Target, a DUF2442 domain-containing protein from unclassified Bacteroidota: MNENDYKPVAVTSVKTLDDYKIELTFDDGCTKIVDLKPLLNKSITEPLKKPDYFSQVKIDNFGGIYWPNTYDICPDFLRYYI

Starting binder, an antibody Fv: VH: QVQLQESGPGLVKPSETLSLTCTVSGGSISSFNYLWGWIRQPPGKGLEWIGSIRYNGRANYNPSLKSRVTISVDTSKNQFSLKMNSMTAADTAVYYCARIDSHDPLGGGLSIRGAFAYWGQGTLVTVSS VL: QSALTQPPSVSGAPGQRVAISCTGSSANLNDDNLVHWYQQLPRTAPKLLIYGNNERPSGVPDRFSGSQSGTSASLVITGLQPEDEADYFCQSLVFEEEAEVFGTGTKVTVL

Co-folded model of the target and the binder:
Amino acid sequence: MNENDYKPVAVTSVKTLDDYKIELTFDDGCTKIVDLKPLLNKSITEPLKKPDYFSQVKIDNFGGIYWPNTYDICPDFLRYYI
Amino acid sequence: QVQLQESGPGLVKPSETLSLTCTVSGGSISSFNYLWGWIRQPPGKGLEWIGSIRYNGRANYNPSLKSRVTISVDTSKNQFSLKMNSMTAADTAVYYCARIDSHDPLGGGLSIRGAFAYWGQGTLVTVSS
Amino acid sequence: QSALTQPPSVSGAPGQRVAISCTGSSANLNDDNLVHWYQQLPRTAPKLLIYGNNERPSGVPDRFSGSQSGTSASLVITGLQPEDEADYFCQSLVFEEEAEVFGTGTKVTVL
């Protein structure tokens, strides 16, 4: 992963959709739908498979997203690598 | 191997502003896998997190200090900085900078949170007239 | 501001086992948190000792171990050595405030 090729970003809004998708807006103005289903394959991501838990996603002060069990996803990954 | 070095004045007058800089060498501050933090320790006492910053310029602060603290990053100099206003004798402490390493057993998602894995040597700041 | 409580001191003879507790409210320490531990030798910067409740960084001997359950975490040192005489701090994240919180610290004395 070449971190120097891309401008750093932050998530500014997140909305959960059906089927483990999320709609994101970034501080560079991009709006994007991301499918998180391929990431839900570890013990820490098992709670995310439940819709009520999945919808508890929040934006942290650094511009990433996270869930109550401390699972988090970096904003640059969401913007450029998924 | 990454190294962190604090620099700044060792003496600050009451009510004035502390300014410290952490210079990062042996690695890049512009990595999305890390956060960069400031921690302080009054002599003979415990550790207190001041705040952390991501290289995108977004910072998070200890709620008890937030009103008088600003952390910033200068990616062109491979540095991050701390400003703390309205210093008092209670702010006398050793100030450390540190890199927060991601704890991401999941792959692909790349957590930006983790433990303070690398620390600077620390710099004593005394607040005295 | 410390929300995690540790005993001020523990002691043991060389070869013995000591345990350091780290306790907090459910907001500060729970089954969803990760707890990290730091060793601070006299007049030095802290050093990461245990991360993610129970993981050892490269170079940390296996006589150091960590665990977490409920509102409590523990650092155990087996086979206590003279060089283990240091201050030890736990640390967690309070997610509601996104605040990093250190424990009050424990001085380990080797008799």

The site centers on target F62, a loop residue surrounded by heavy-chain side chains, mostly from CDR-H2. That CDR also reaches target P8, V9 and A10, and D76 in a helix. CDR-H3 meets the strand residues D60 and D72, while the light chain touches Y66, P68 and N69 as well as D60 and N61.

Binder residues are marked HC or LC for heavy or light chain and numbered sequentially along each; unmarked residues are the target's. All structures here, and every verdict on whether a change helps binding, are computed rather than measured. Each design is made from the best one so far, the baseline, and compared with it.

## Design 1: HC L35M

With HC L35M, the binder is predicted to bind the target far less tightly. The CDR-H1 leucine rests against target F62, and with methionine the complex cannot be placed reliably. Both are hydrophobic, so leucine's compact, branched shape may be what matters. The starting design remains the baseline.

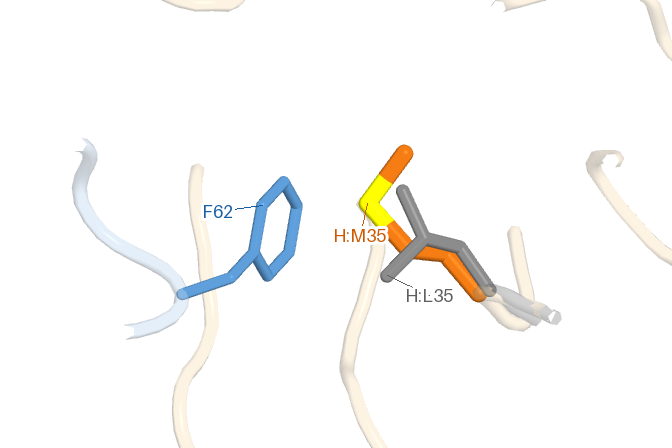
HC L35M laid onto the earlier pose, with the old side chain gray, the new one orange and target F62 blue. Only one of the repeated predictions is pictured each time, with dashes for its possible hydrogen bonds; the text follows the consensus of the predictions, so the two can differ.

## Design 2: HC R58I and HC L106V

The HC R58I and HC L106V variant is expected to bind worse, and is dropped. In CDR-H2, arginine lies against target A10 and F62, whereas isoleucine reaches only F62. HC S52 and HC N56 lose contacts with F62, although HC R54 gains a hydrogen bond to the V9 backbone. In CDR-H3, valine grazes target K42 where leucine has no steady partner. Thinner coverage around F62 may explain the loss, but neither change is isolated.

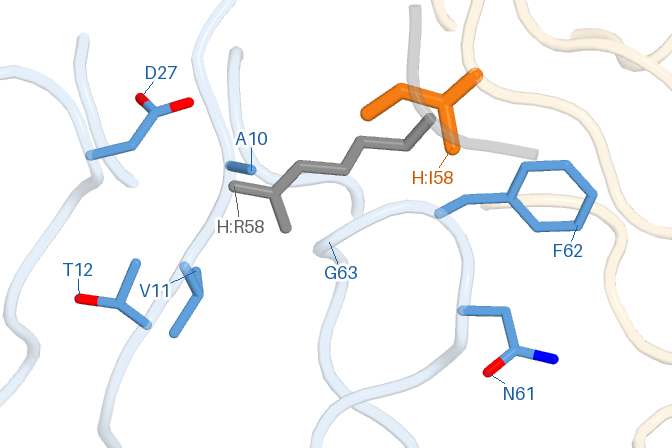
HC R58I with target A10, D27, N61, F62 and their neighbors.

## Design 3: HC N60S

HC N60S is predicted to favor complex formation, and becomes the baseline. Like asparagine, this CDR-H2 serine hydrogen-bonds to target N61 and sits against N61 and F62. The contacts therefore don't explain the gain; perhaps the smaller side chain makes the same bond with less crowding.

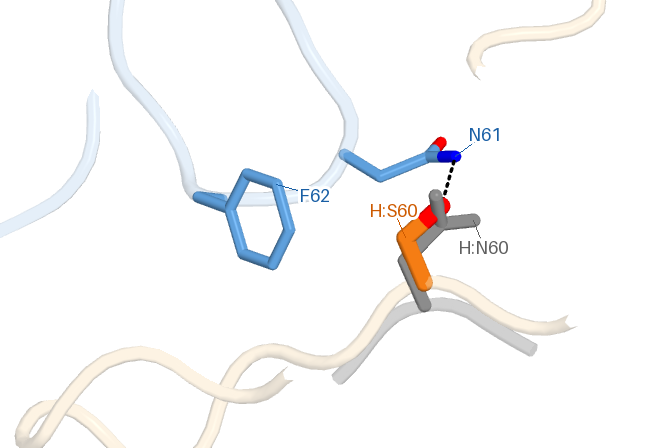
HC N60S beside target N61 and F62.

## Design 4: HC N56A and HC G107K

With HC N56A and HC G107K in place, computed binding is far weaker than for the baseline, and neither is kept. The CDR-H2 asparagine touches target P8 and hydrogen-bonds to the backbone of V9 and F62; the CDR-H3 glycine only brushes K42. No dependable pose emerges. Alanine lacks the bonding amide, and lysine could bring like charge near K42, so either might be responsible.

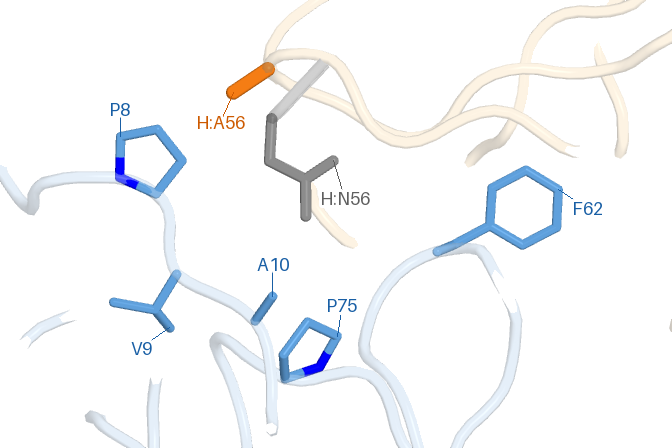
HC N56A laid onto the earlier pose, with target P8, V9, A10, F62 and P75.

## Design 5: HC S60D

HC S60D is modelled as a strongly affinity-reducing change, so serine stays. Its hydrogen bond to target N61 and contact with F62 give way to an uncertain pose. A carboxylate is probably costly to bury here, especially with target D60 and LC E98 already putting negative charge around N61.

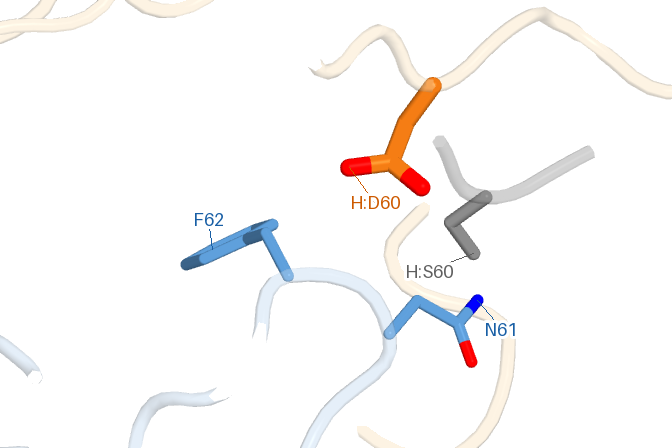
HC S60D beside target N61 and F62.

## Design 6: HC F32M and HC G107N

The variant carrying HC F32M and HC G107N is predicted to bind more tightly than the baseline, and replaces it. In CDR-H1, methionine keeps phenylalanine's contacts with target C74, D76 and Y81 and gives up M1. The CDR-H3 asparagine skims K42, as glycine does. A flexible thioether may settle better against this helical patch than a rigid ring, but the gain belongs to the pair.

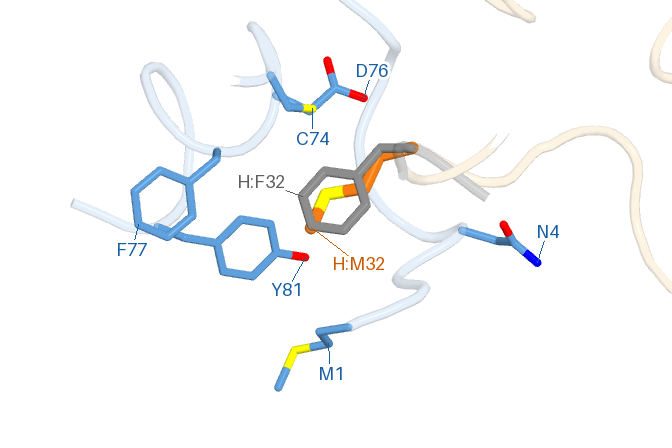
HC F32M among target M1, N4, C74, D76, F77 and Y81.

## Design 7: HC S60I and HC S111H

With HC S60I and HC S111H, the modelled binder appears to bind far less tightly, and both are discarded. Isoleucine still touches target N61 and F62 but cannot make serine's hydrogen bond. The CDR-H3 histidine bonds to D72, serine's partner, through its backbone and adds contact with C74. HC S52 also leaves F62, and HC R58 loses a salt bridge to D27, suggesting a disturbed CDR-H2.

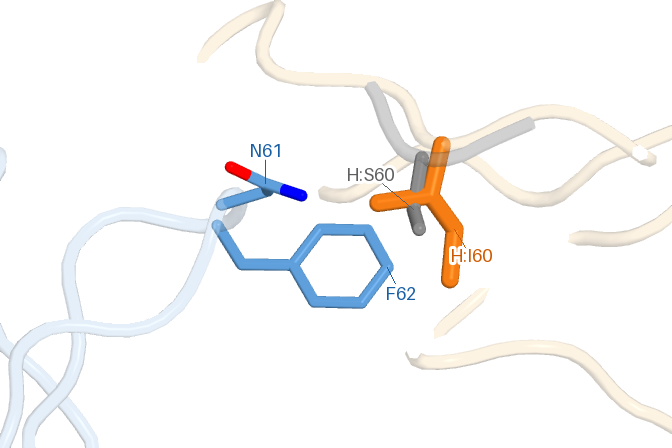
HC S60I beside target N61 and F62.

## Design 8: HC S31T

The HC S31T variant is expected to bind much worse, so the baseline stands. This CDR-H1 serine hydrogen-bonds to target E3 in the starting design but has no steady partner in the baseline. Threonine adds just a methyl group, yet leaves the pose unresolved. The contacts don't explain this result.

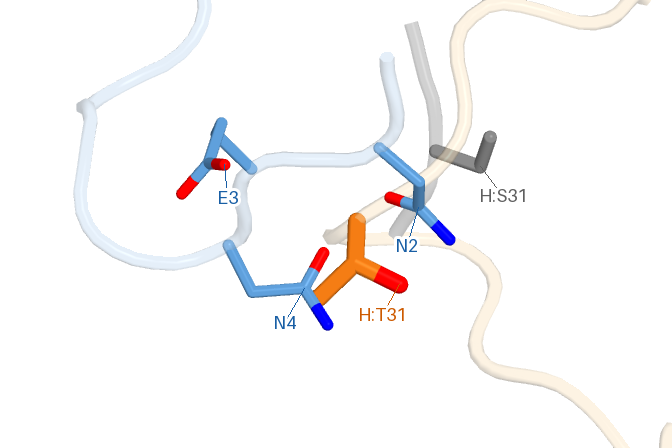
HC S31T laid onto the earlier pose, with target N2, E3 and N4.

## Design 9: HC N56F

HC N56F is predicted to strongly disfavor complex formation, and is rejected. The variant has no trustworthy pose, but a phenyl ring beside target P8 could not reproduce the amide's hydrogen bonds to the V9 and F62 backbone. Alanine in design 4 shares that defect, which suggests a need for polar bonding here.

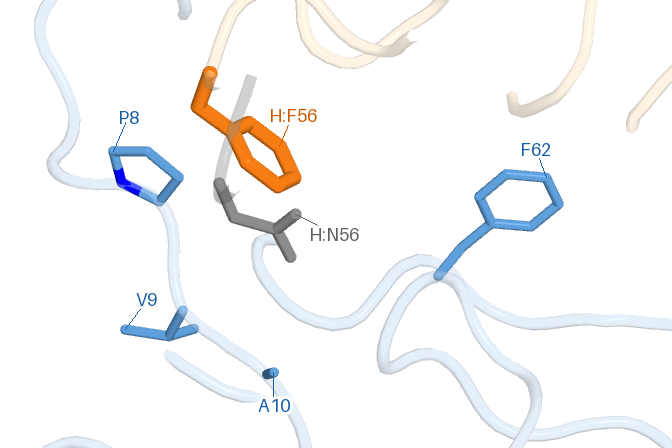
HC N56F with target P8, V9, A10 and F62.

## Design 10: HC Y55T

With HC Y55T in place, predicted binding is much weaker than for the baseline, so tyrosine stays. This CDR-H2 residue leans on target P8 and hydrogen-bonds to D76. Threonine gives no reliable complex; it retains a hydroxyl but is probably too short to serve both partners.

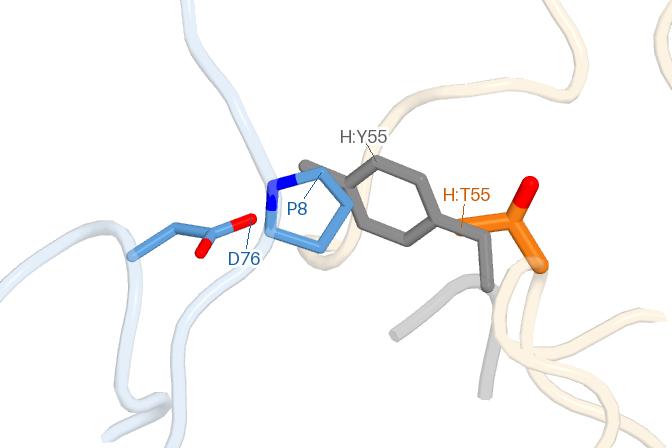
HC Y55T with target P8 and D76.

## Design 11: HC R58Y and HC L106E

Together, HC R58Y and HC L106E are computed to enhance affinity, and both enter the baseline. Tyrosine preserves arginine's contacts with target A10 and F62 and replaces its salt bridge to D27 with a hydrogen bond. Set beside the isoleucine of design 2, this suggests that reach matters more than positive charge. Glutamate lightly touches K42, where leucine has no steady contact, and its complementary charge may also contribute.

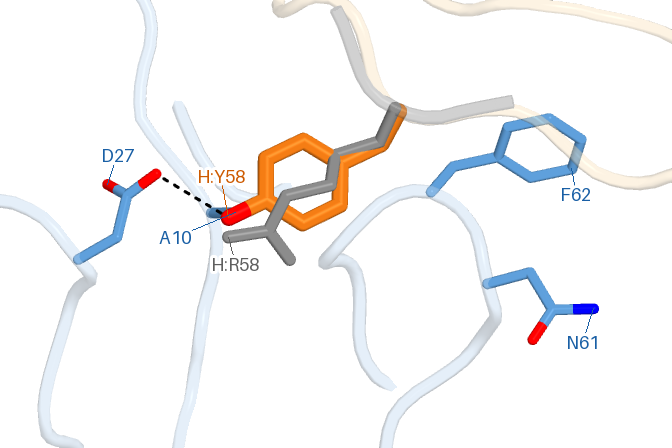
HC R58Y with target A10, D27, N61 and F62.

## Design 12: HC L35Y

With HC L35Y, the binder is predicted to bind less tightly, and leucine is retained. Both side chains contact target F62, so no lost partner accounts for the drop. With methionine also unfavorable, the position seems to select for leucine's size and shape.

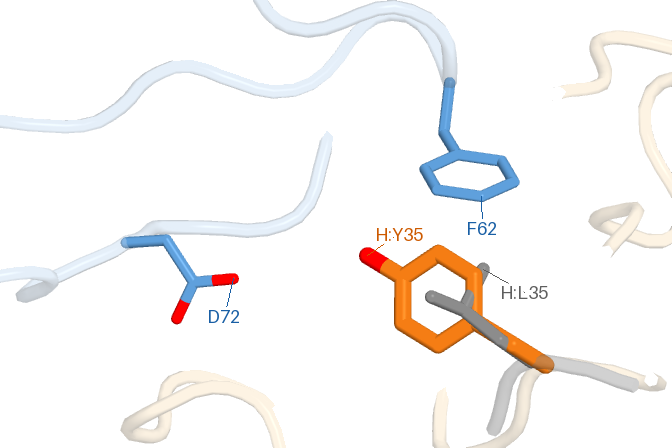
HC L35Y with target F62 and D72.

## Design 13: HC E106G and LC F95Y

The HC E106G and LC F95Y variant is expected to bind about as well as the baseline, which stays unchanged. Glycine, like glutamate, makes only glancing contact with target K42. In CDR-L3, tyrosine keeps phenylalanine's contact with Y66 but loses P68, while HC I112 picks up D60. Unless the changes offset each other, the glutamate's charge seems dispensable.

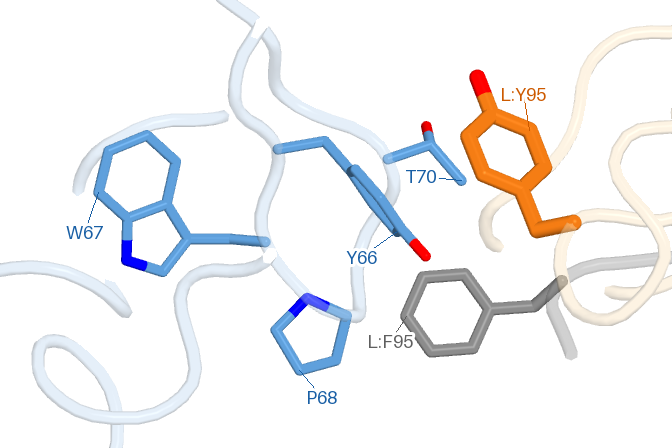
LC F95Y with target Y66, W67, P68 and T70.

## Design 14: HC S60Y and LC N33L

HC S60Y with LC N33L is predicted to sharply disfavor complex formation, and neither goes forward. Tyrosine touches target F62 but loses N61, hydrogen bond included. In CDR-L1, leucine grazes T70 just as asparagine does. HC L35, HC S52 and HC R54 all come away from F62, though LC E98 now meets it and HC N107 reaches L39. The bulky ring plausibly pries open the pocket around F62.

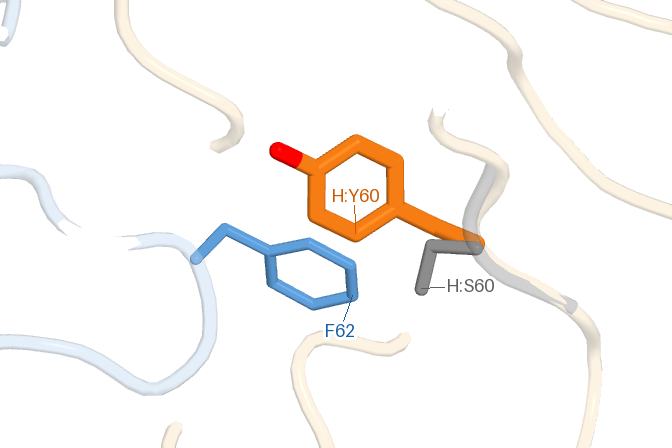
HC S60Y beside target F62, with the old binder laid onto the new pose.

## Design 15: LC F95L

With LC F95L in place, computed binding is stronger, making this the new baseline. Leucine lies against target Y66 and P68, just as phenylalanine does. The gain belongs to this single change, although the contacts don't show why. A smaller aliphatic group may fit that surface better than either aromatic ring.

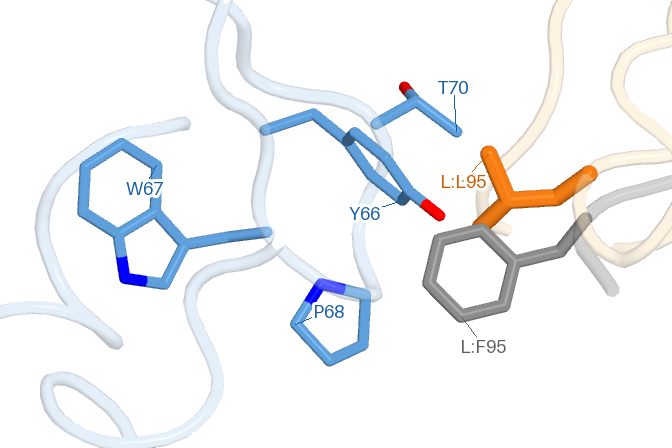
LC F95L with target Y66, W67, P68 and T70.

## Design 16: HC I112N

HC I112N is modelled as roughly affinity-neutral, and is not adopted. The CDR-H3 isoleucine contacts target Y66, T70 and D72, and its backbone hydrogen-bonds to D72. Asparagine retains only the packing against D72. The lost contacts may contribute little, or be offset by exposing less hydrophobic surface to water.

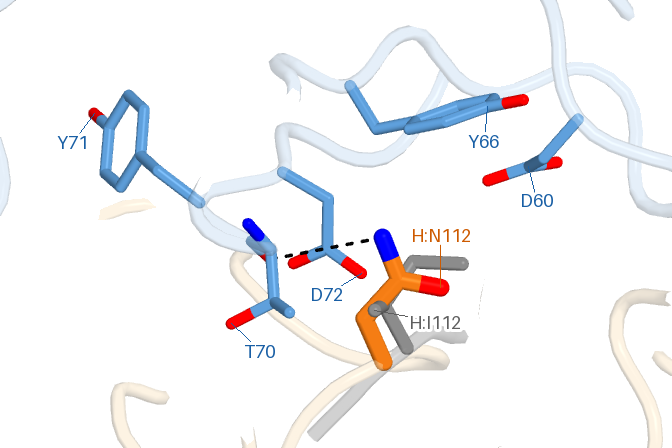
HC I112N with target D60, Y66, T70, Y71 and D72.

## Design 17: HC S60I and LC D32V

The variant carrying HC S60I and LC D32V is predicted to bind far less tightly than the baseline, and is set aside. Isoleucine keeps target F62 but loses N61. In CDR-L1, valine keeps aspartate's contact with N69 but not its backbone hydrogen bond to T70. HC S52 and HC S111 leave F62 and HC G108 loses its bond to C74, despite new contacts from HC Y58 and HC I112. The parallel with design 7 casts suspicion on isoleucine, though it is never tested alone.

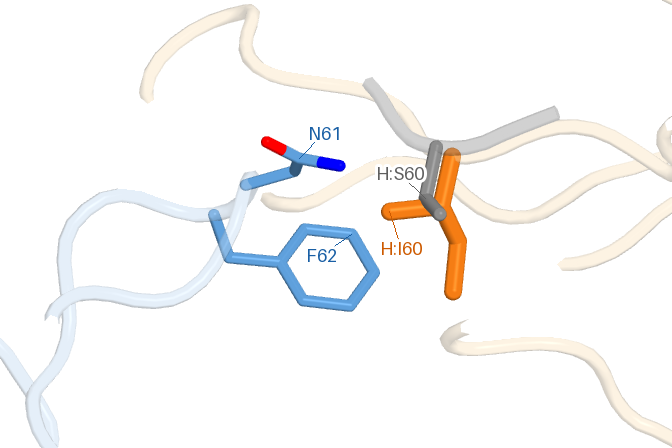
HC S60I with target N61 and F62.

## Design 18: HC G108N and HC R113I

With HC G108N and HC R113I, the binder is expected to bind far less tightly, so the baseline holds. Both sit in CDR-H3. Glycine's backbone-to-backbone hydrogen bond with target C74 gives way to an asparagine bond to Y71. Arginine lies along I44 and T70 and hydrogen-bonds to T70, which isoleucine scarcely reaches. HC D104 also loses its salt bridge to K42, HC L110 its backbone bond to D72, and HC M32 its contact with F77. Either change could be shifting the loop.

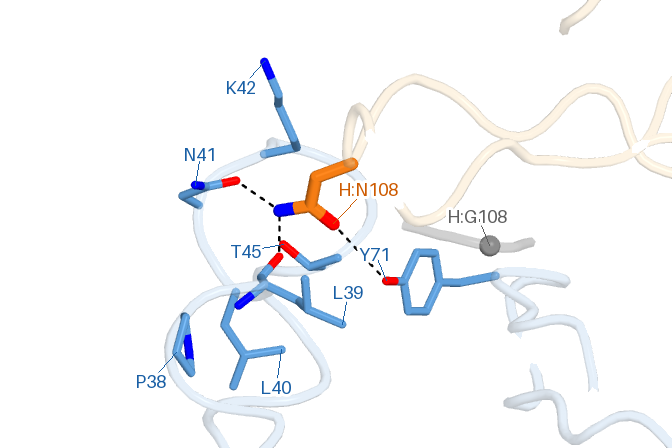
HC G108N near target L39, K42, T45 and Y71, with the old binder laid onto the new pose.

## What this target wants

The best overall is design 15, predicted to bind far better than the start. It carries HC F32M, HC R58Y, HC N60S, HC L106E, HC G107N and LC F95L.

Final sequence: VH: QVQLQESGPGLVKPSETLSLTCTVSGGSISSMNYLWGWIRQPPGKGLEWIGSIRYNGYASYNPSLKSRVTISVDTSKNQFSLKMNSMTAADTAVYYCARIDSHDPENGGLSIRGAFAYWGQGTLVTVSS VL: QSALTQPPSVSGAPGQRVAISCTGSSANLNDDNLVHWYQQLPRTAPKLLIYGNNERPSGVPDRFSGSQSGTSASLVITGLQPEDEADYFCQSLVLEEEAEVFGTGTKVTVL

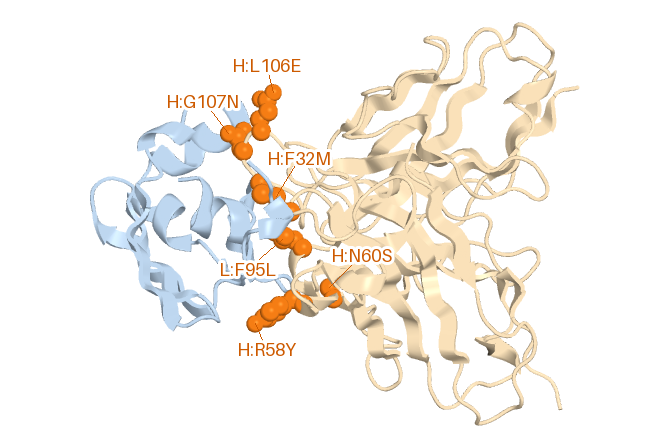
The final complex, with the target pale blue, the binder pale orange and side chains that differ from the start as orange spheres.

The predictions favor a close-fitting pocket for target F62, lined by HC L35, HC S52, HC R54, HC Y58 and HC S60. HC 60 does best small, neutral and able to hydrogen-bond to N61. Around the pocket they favor polar groups with enough reach: the HC N56 amide for the target backbone, HC R54 and HC Y55 for D76, and HC Y58 for D27.

Further out, leucine is preferred at LC 95 against Y66 and P68. Methionine at HC 32 covers C74, D76, F77 and Y81, though it and HC Y58 are each supported only as half of a pair. CDR-H3 holds D72 and C74 through backbone bonds, with HC G108 and HC R113 best kept together, while HC 106 and HC 112 look more tolerant.

The predictions argue against acidic, branched or bulky residues at HC 60, nonpolar ones at HC 56, methionine or tyrosine at HC 35, and threonine at HC 31 or HC 55.